# Fitting a minibinder to a MarR family regulator

How does a small protein grip a helical surface where lysines, arginine and glutamates surround a tyrosine and a few hydrophobic side chains? Covering nonpolar atoms is favorable, but burying a charge without a partner is costly. That is the problem posed by this MarR family transcriptional regulator from Methanosarcina acetivorans.

Target sequence: MNDVDLLRVKIMNEETTIKWIEDIDTVDKMISFTYSSVQKNFEEELAQYRMGWVHYAILMSLFDHEGCSQESLARSGEFNKTMITRSILRLEEEDIIYRKIDLDDKRVKRLYLAKKGKKLRYKMEKIRLELNILLLKGFDSEELASVTEIMRKIALNASRL

Starting binder, 63 residues: SEEDKEFKLEVMSEIYDFVKRVNPDISWSDIRSYQKQVMLASGVSEKEFKKLFKELKKEKLAE

Here is the predicted structure of the unmutated complex.
């Protein structure tokens, strides 16, 4: 993106952005815009920790599934194997995670949270929670009750493509 | 421990304050819908959440 494109982005105001969003006429375009916005927000929030989106995604997976294999993270499909491997190496160098060879299969490496990684859990979970609160601003109770289920249906259909 | 309880309540309080800033009219029932995420961010277990949430509510209504 050149300097002119960056300037054009900076002068766009909230009202112009809202009108552009209102013109989005398909679910796939809406998903693309939302994903880009979420990704940008995480990059901004994670900069203070010298972390990127891939590092964050790995940590969030480990918070839920400590001891999962390195291979299983690649199978999620969101990031390629090279991105995952480089991010795991960086997190290991920073003493955020550590790896152990599986007791039953020496070809399998399992990922664990180190003490530093465990201390980050509160902050990483808070970033996610605050984003979700912001995304749902202005929803009434009926919308809040249904939004996750609607998105789940879309995600299930997407998984079959 | 008492220090663990204090930390958990402090995290829950910070989250509540953020929620009220973003959605001033949000109901306690709708705040409750974030329970799982609050538990993950604070270390509160499902068993202790009901008691701590009630304590938080009492503290916020007294303010």
């Amino acid at each position: 993106m050149n300097d002119v494109d960056l300037l054009r982005v900076k002068i766009m105001n909230e009202e112009t952005t809202i009108k552009w969003i209102e013109d989005i006429d398909t679910v796939d375009k809406m998903i693309s815009f939302t994903y880009s916005s979420v990704q940008k927000n995480f990059e901004e929030e994670l900069a203070q920790y010298r972390m990127g989106w891939v590092h964050y995604a790995i940590l969030m997976s480990l918070f839920d599934h400590e001891g999962c294999s390195q291979e299983s993270l690649a199978r999620s499909g969101e990031f390629n194997k090279t991105m995952i491997t480089r991010s795991i190496l960086r997190l290991e160098e920073e003493d955020i995670i550590y790896r152990k060879i599986d007791l039953d299969d020496k070809r399998v490496k399992r990922l664990y949270l180190a003490k530093k990684g465990k201390k980050l859990r509160y902050k990483m979970e808070k970033i996610r929670l605050e984003l979700n609160i912001l995304l749902l601003k202005g929803f009434d109770s009926e919308e809040l009750a249904s939004v996750t289920e609607i998105m789940r249906k879309i995600a299930l259909n997407a998984s079959r493509l | 421990s008492e220090e663990d309880k204090e930390f958990k309540l402090e995290v829950m309080s910070e989250i509540y304050d953020f929620v009220k800033r973003v959605n001033p009219d949000i109901s306690w029932s709708d705040i409750r819908s974030y329970q799982k995420q609050v538990m993950l961010a604070s270390g509160v277990s499902e068993k202790e959440f009901k008691k701590l949430f009630k304590e938080l509510k009492k503290e916020k209504l007294a303010e």

Every structure and effect described here comes from a computer model, with nothing measured. All mutations are in the binder, and each candidate is compared with the reference, the best design so far. The starting binder is the first reference.

## V11W

What does tryptophan do at position 11 of helix 1?

Prediction: Affinity is essentially unchanged. Binder Val11 rests on target Tyr122. Trp11 keeps that contact and hydrogen-bonds to the tyrosine's backbone, but the binder docks differently, with no net benefit.

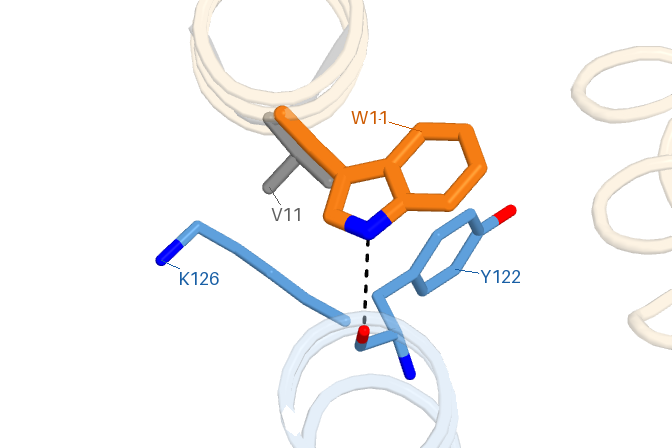
V11W near target Tyr122 and Lys126, with the old binder overlaid on the new pose (old side chain gray, new orange, target blue). Each close-up shows one of several predicted models, with close polar atoms joined by dashes; the text goes by what most predictions agree on, which may be fewer bonds.

## E14Q

What if Glu14 in helix 1 loses its charge?

Prediction: The candidate scores level with the reference. Glu14 hydrogen-bonds to target Tyr122 and forms a salt bridge with Lys126, whereas Gln14 only grazes Lys126. Those polar links seem dispensable in this pose.

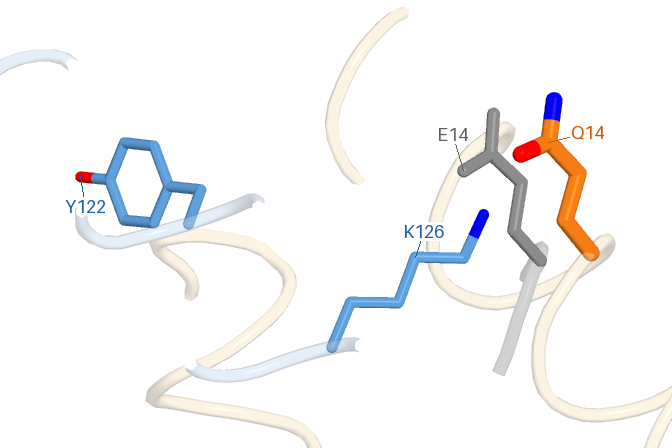
E14Q beside target Tyr122 and Lys126.

## E14K + I15Q

How do lysine and glutamine fare side by side in helix 1?

Prediction: The pair is expected to hurt, and the model cannot place the binder reliably. Lys14 could repel target Lys126, while Gln15 replaces a hydrophobic partner of target Leu129. Either could be responsible.

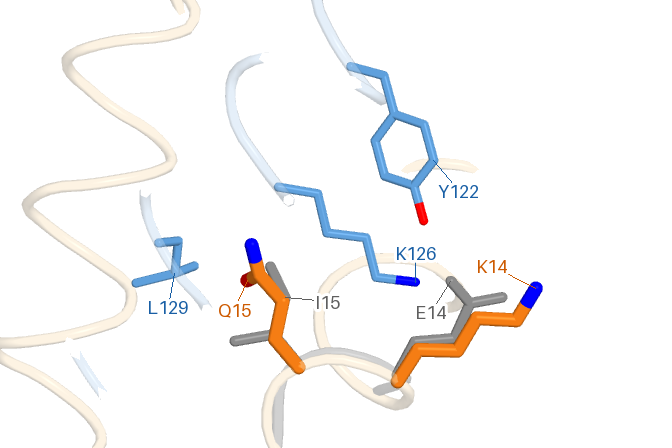
E14K + I15Q overlaid on the earlier pose, with target Tyr122, Lys126 and Leu129.

## E6L + R32E

What follows from removing a charge in helix 1 and reversing one in helix 2?

Prediction: Predicted affinity increases greatly, and this candidate becomes the reference. Neither position touches the target steadily, before or after, yet the binder shifts. Its Phe7 gains contacts with target Lys119 and Lys123, and its Lys8 with Tyr122. Binder Ile15 leaves Leu129, while Val19 and Val22 draw away from Ile133.

The more negative net charge may suit this lysine-rich site, but direct contacts do not explain the gain, and neither mutation can be credited alone.

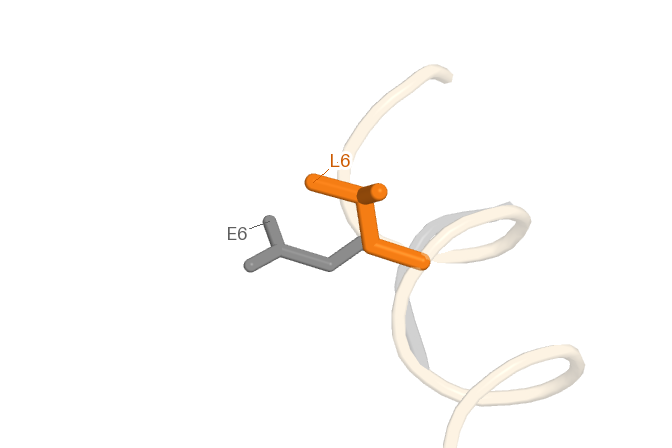
E6L, with the old binder overlaid on the new pose and no target residue near enough to draw.

## S42E

How does glutamate suit position 42 in helix 2?

Prediction: It is predicted to diminish binding. Binder Ser42 lies against target Tyr122. Glu42 adds a salt bridge with Arg121 but approaches the like charge of Glu125, and binder Ala41 loses its backbone hydrogen bond to Arg121. These costs may outweigh the new ion pair.

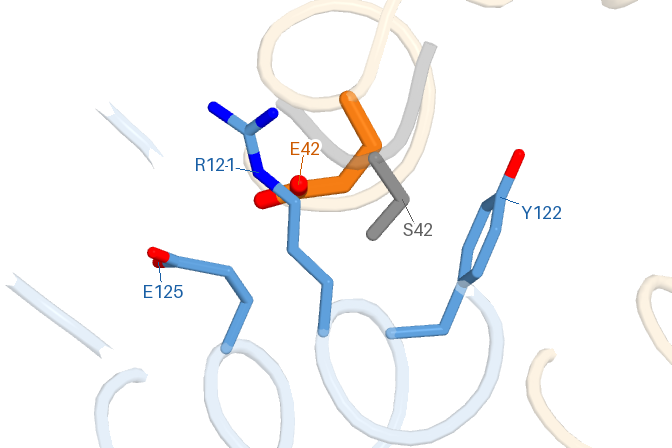
S42E among target Arg121, Tyr122 and Glu125.

## V11I + F18K

What happens when helix 1 gains an isoleucine and a lysine?

Prediction: The candidate scores far below the reference. Ile11 keeps valine's contacts with target Tyr122 and Lys123. Binder Phe18 covers Glu130, Ile133 and Leu134, but Lys18 reaches only Glu130, and binder Glu14 loses its salt bridge with Lys123. Uncovering the hydrophobic patch is the likeliest cause, though it is not isolated.

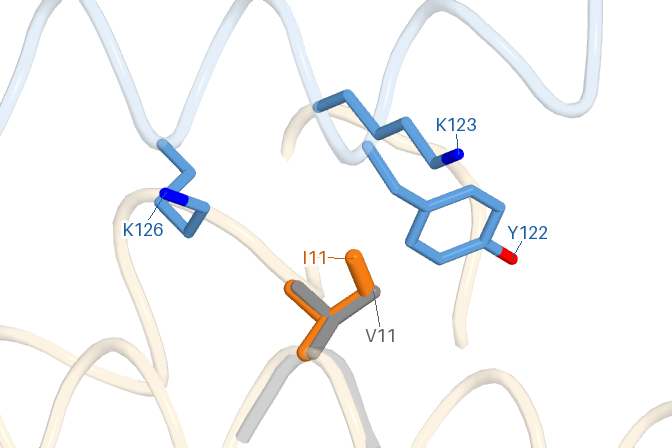
V11I beside target Tyr122, Lys123 and Lys126.

## F7V + F18H

What if valine and histidine replace two phenylalanines in helix 1?

Prediction: Much weaker binding is predicted, with no dependable pose. Binder Phe7 spans target Lys119, Tyr122 and Lys123, probably too wide a surface for valine. Histidine keeps a ring at 18, but a more polar one for Ile133 and Leu134.

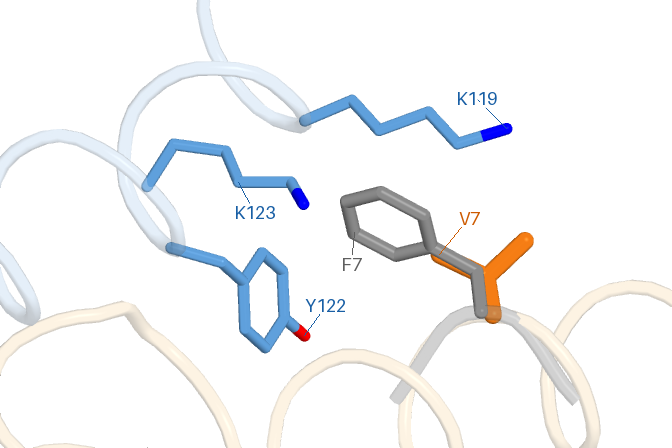
F7V overlaid on the earlier pose, with target Lys119, Tyr122 and Lys123.

## V22M + A41L

What do larger nonpolar side chains do, one in each helix?

Prediction: They are expected to hurt badly, and the docking becomes uncertain. Binder Val22 only brushes target Ile133 and Leu134. Ala41 lies against Glu125 with its backbone bonded to Arg121, so leucine may crowd that spot, though Met22 could also contribute.

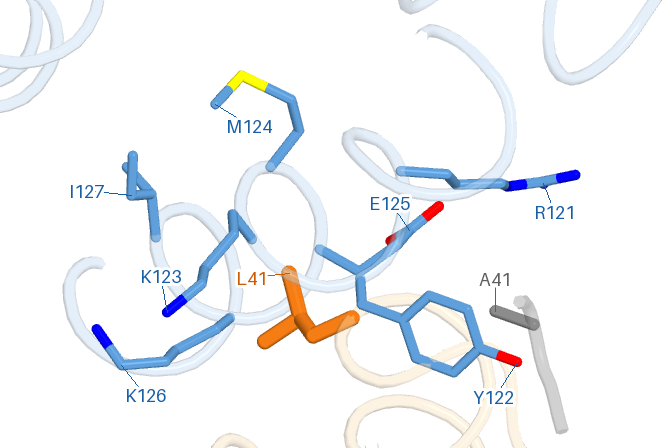
A41L overlaid on the earlier pose, with target Arg121 through Ile127.

## E14G + Y34R

How does the binder respond to glycine in helix 1 and arginine in helix 2?

Prediction: Predicted affinity decreases sharply, and no convincing complex emerges. Glycine cannot make Glu14's salt bridges with target Lys123 and Lys126, and it tends to destabilize helices. Arginine meanwhile replaces a ring that rests on target Leu129 and Ile133.

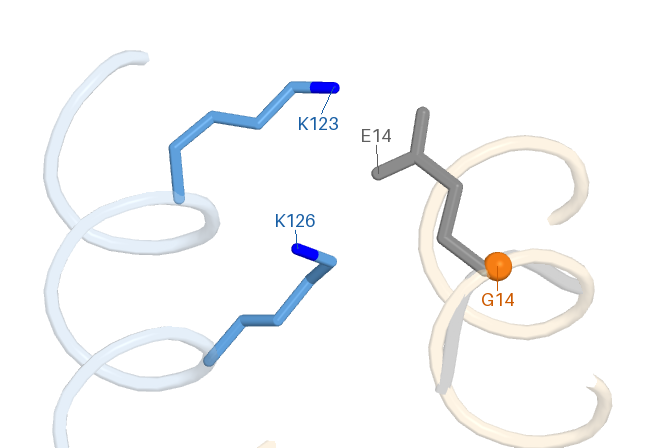
E14G overlaid on the earlier pose, with target Lys123 and Lys126.

## F7R + F18Y

What about arginine and tyrosine at these helix 1 positions?

Prediction: This candidate scores far below the reference and lacks a reliable pose. Arg7 would bring positive charge toward target Lys119 and Lys123, and Tyr18 would add a hydroxyl near Ile133 and Leu134. Their effects cannot be separated.

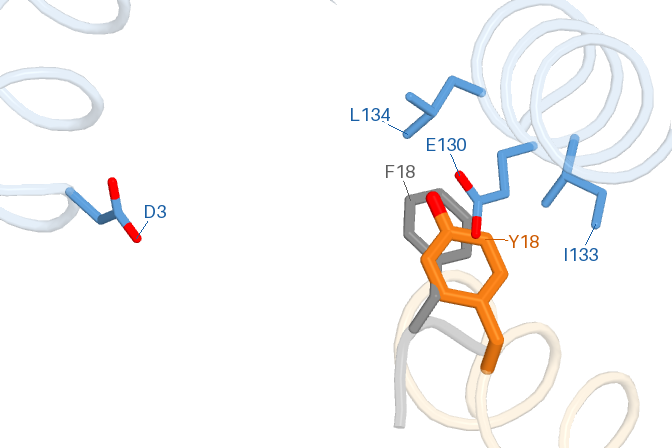
F18Y with target Asp3, Glu130, Ile133 and Leu134.

## V38L

What difference does one more carbon make at position 38 in helix 2?

Prediction: The binder is predicted to bind much more weakly. Leu38 keeps valine's contacts with target Glu125 and Leu129 and adds Lys126, while binder Ile15 regains Leu129. These added contacts do not explain the drop, though leucine's shape may fit less well.

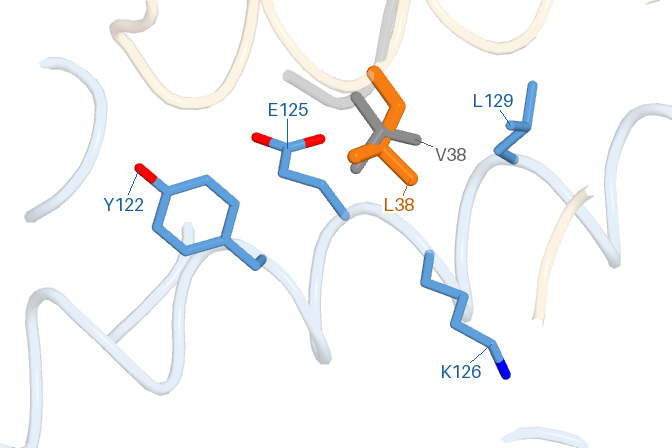
V38L among target Tyr122, Glu125, Lys126 and Leu129.

## Q37L + V44I

What comes of more hydrophobic residues in helix 2 and the following loop?

Prediction: Together they are predicted to diminish binding severely, leaving the pose unresolved. Binder Gln37 hardly reaches target Leu129, and Val44 sits against Tyr122. Isoleucine might crowd the tyrosine, but the cause is unclear.

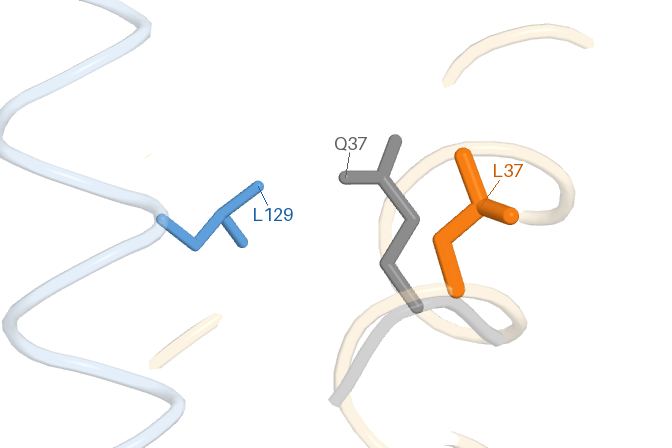
Q37L overlaid on the earlier pose, with target Leu129.

## S42V

How does valine compare with serine in helix 2?

Prediction: Predicted affinity decreases steeply. Val42 loses serine's contact with target Tyr122, and the binder shifts. Its Phe7 leaves Lys119 and Lys123 and its Lys8 leaves Tyr122, while the starting design's contacts with Leu129 and Ile133 return. A branched side chain may not fit the reference pose here.

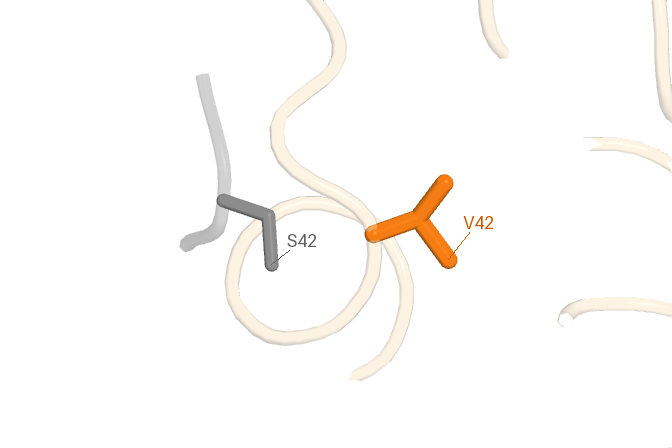
S42V, with the old binder overlaid on the new pose and no target residue near enough to draw.

## F18A

What if Phe18 in helix 1 is trimmed to alanine?

Prediction: This is expected to hurt greatly, and the model finds no trustworthy placement. A methyl group can hardly cover target Glu130, Ile133 and Leu134 as the ring does. This lone mutation supports reading Phe18 as an anchor.

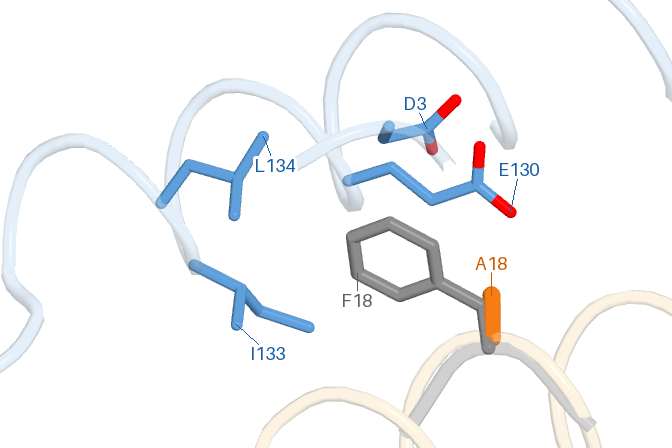
F18A overlaid on the earlier pose, with target Asp3, Glu130, Ile133 and Leu134.

## Y34I

How does isoleucine serve at position 34 in helix 2?

Prediction: It scores below the reference. Binder Tyr34 touches both target Leu129 and Ile133, but the shorter Ile34 keeps only Leu129. Reach may matter more here than hydrophobicity.

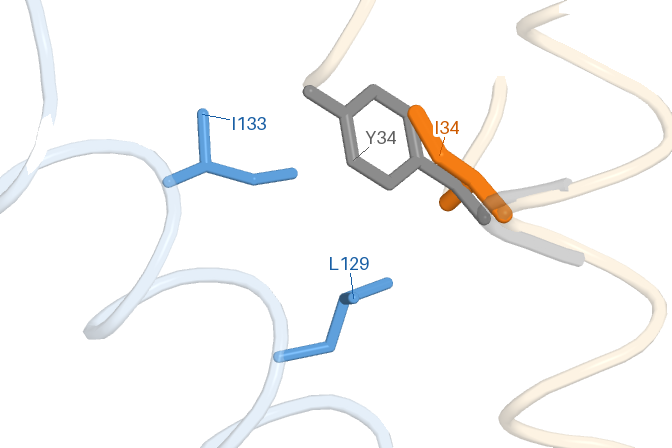
Y34I beside target Leu129 and Ile133.

## F18V + Y34L

What if an aromatic residue in each helix turns aliphatic?

Prediction: The candidate is predicted to bind far more weakly, and its position is uncertain. Both original rings meet target Ile133, so shrinking them together probably leaves the hydrophobic patch poorly covered.

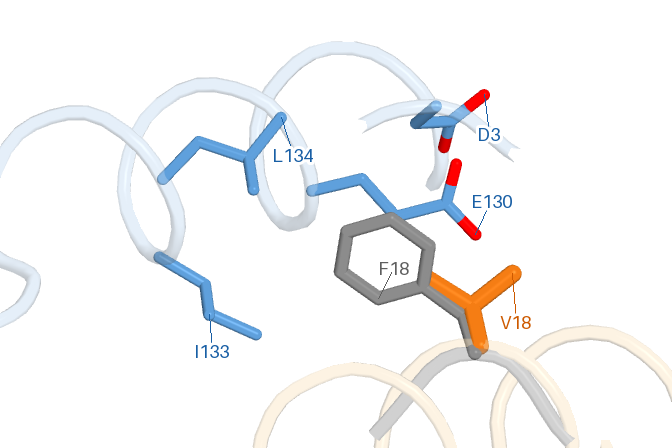
F18V overlaid on the earlier pose, with target Asp3, Glu130, Ile133 and Leu134.

## Y34R

What does arginine at 34 do by itself?

Prediction: Predicted affinity holds about steady, so the reference keeps tyrosine. Arg34 still contacts target Leu129 and Ile133, probably through its long hydrocarbon stem, and binder Val38 picks up Lys126. The drop with E14G + Y34R therefore points to the glycine or to the combination.

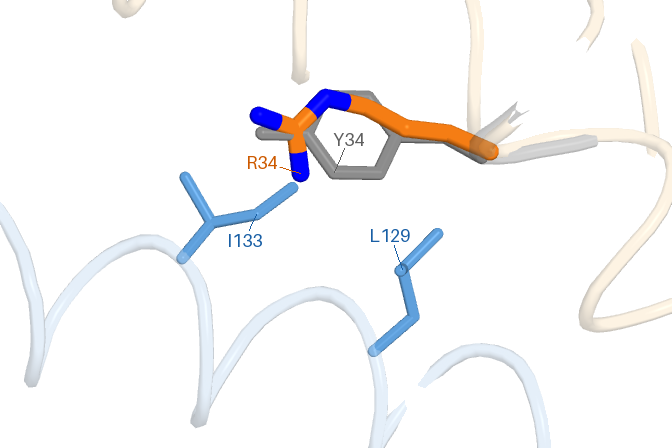
Y34R beside target Leu129 and Ile133.

## V44T

What happens when a hydroxyl replaces a methyl in the loop after helix 2?

Prediction: The mutation is predicted to boost binding, and it joins E6L + R32E in the reference. Binder Val44 simply rests on target Tyr122, whereas Thr44 hydrogen-bonds to it through both side chain and backbone. Binder Val38 also gains Lys126. Threonine seems to supply a polar partner without adding bulk.

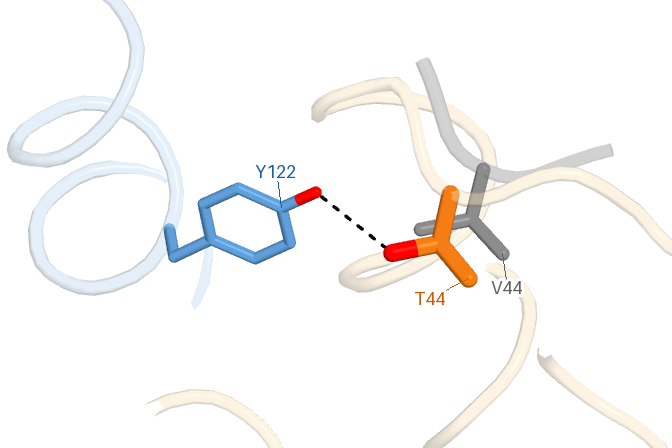
V44T beside target Tyr122.

## D25N + S42N

How do asparagines fare in the loop after helix 1 and in helix 2?

Prediction: The pair scores far below the reference. Position 25 has no lasting target contact either way. Ser42 lies against target Arg121 and Tyr122, while Asn42 adds hydrogen bonds to both and touches Glu125. Binder Glu3 and Glu10 gain salt bridges with target Lys119 and Lys123, but binder Lys8 loses Tyr122 and Val38 loses Lys126. Extra bulk at 42 may disturb the fit, although D25N could share the blame.

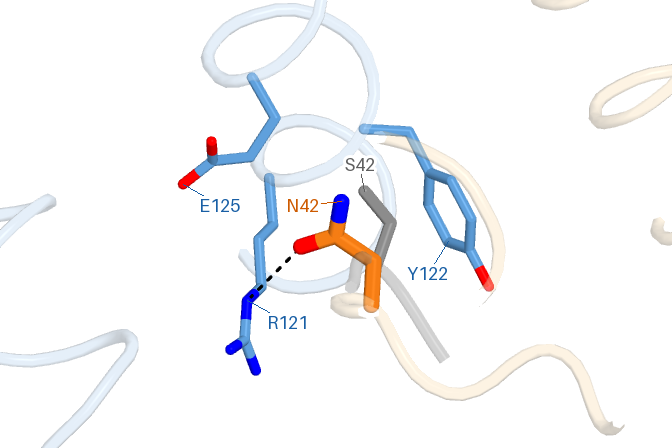
S42N among target Arg121, Tyr122 and Glu125.

## The resulting design

The best design carries E6L + R32E + V44T. It scores far above the starting binder, and its interface is modelled with confidence.

Final sequence: SEEDKLFKLEVMSEIYDFVKRVNPDISWSDIESYQKQVMLASGTSEKEFKKLFKELKKEKLAE

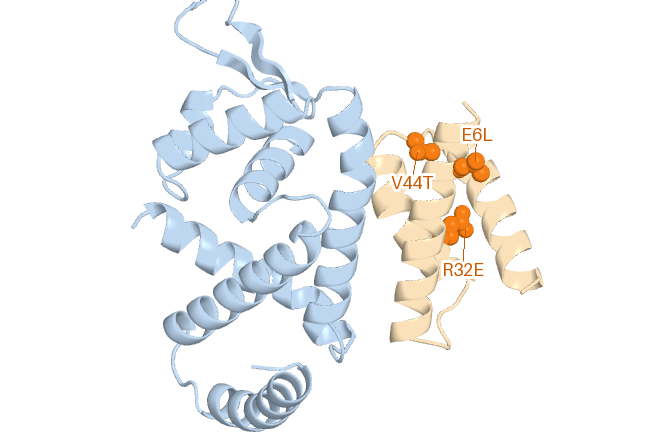
The final complex, target pale blue and binder pale orange, with side chains that differ from the start as orange spheres.

## What this target wants

The predictions favor a binder that covers two patches. Around target Tyr122, binder Phe7, Lys8, Val11, Met39 and Ser42 provide packing, and Thr44 provides a small hydrogen-bonding side chain. Nearby, binder Glu14 pairs with target Lys123 and Lys126, although its charge appears dispensable in the starting pose.

On the hydrophobic patch, the predictions favor phenylalanine at binder position 18, over target Ile133 and Leu134. Position 34 does best with a side chain long enough to span Leu129 and Ile133, such as tyrosine or arginine.

Helix 2 appears to need compact residues at Val38, Ser42 and possibly Ala41, whose backbone bonds to target Arg121. Leu6 and Glu32 are favored as a pair, despite making no steady contact.

The predictions argue against shrinking Phe18, enlarging positions 38 or 42 and, less certainly, replacing Phe7 or putting glycine at 14. They also warn against trusting a new salt bridge or hydrogen bond without checking what it displaces.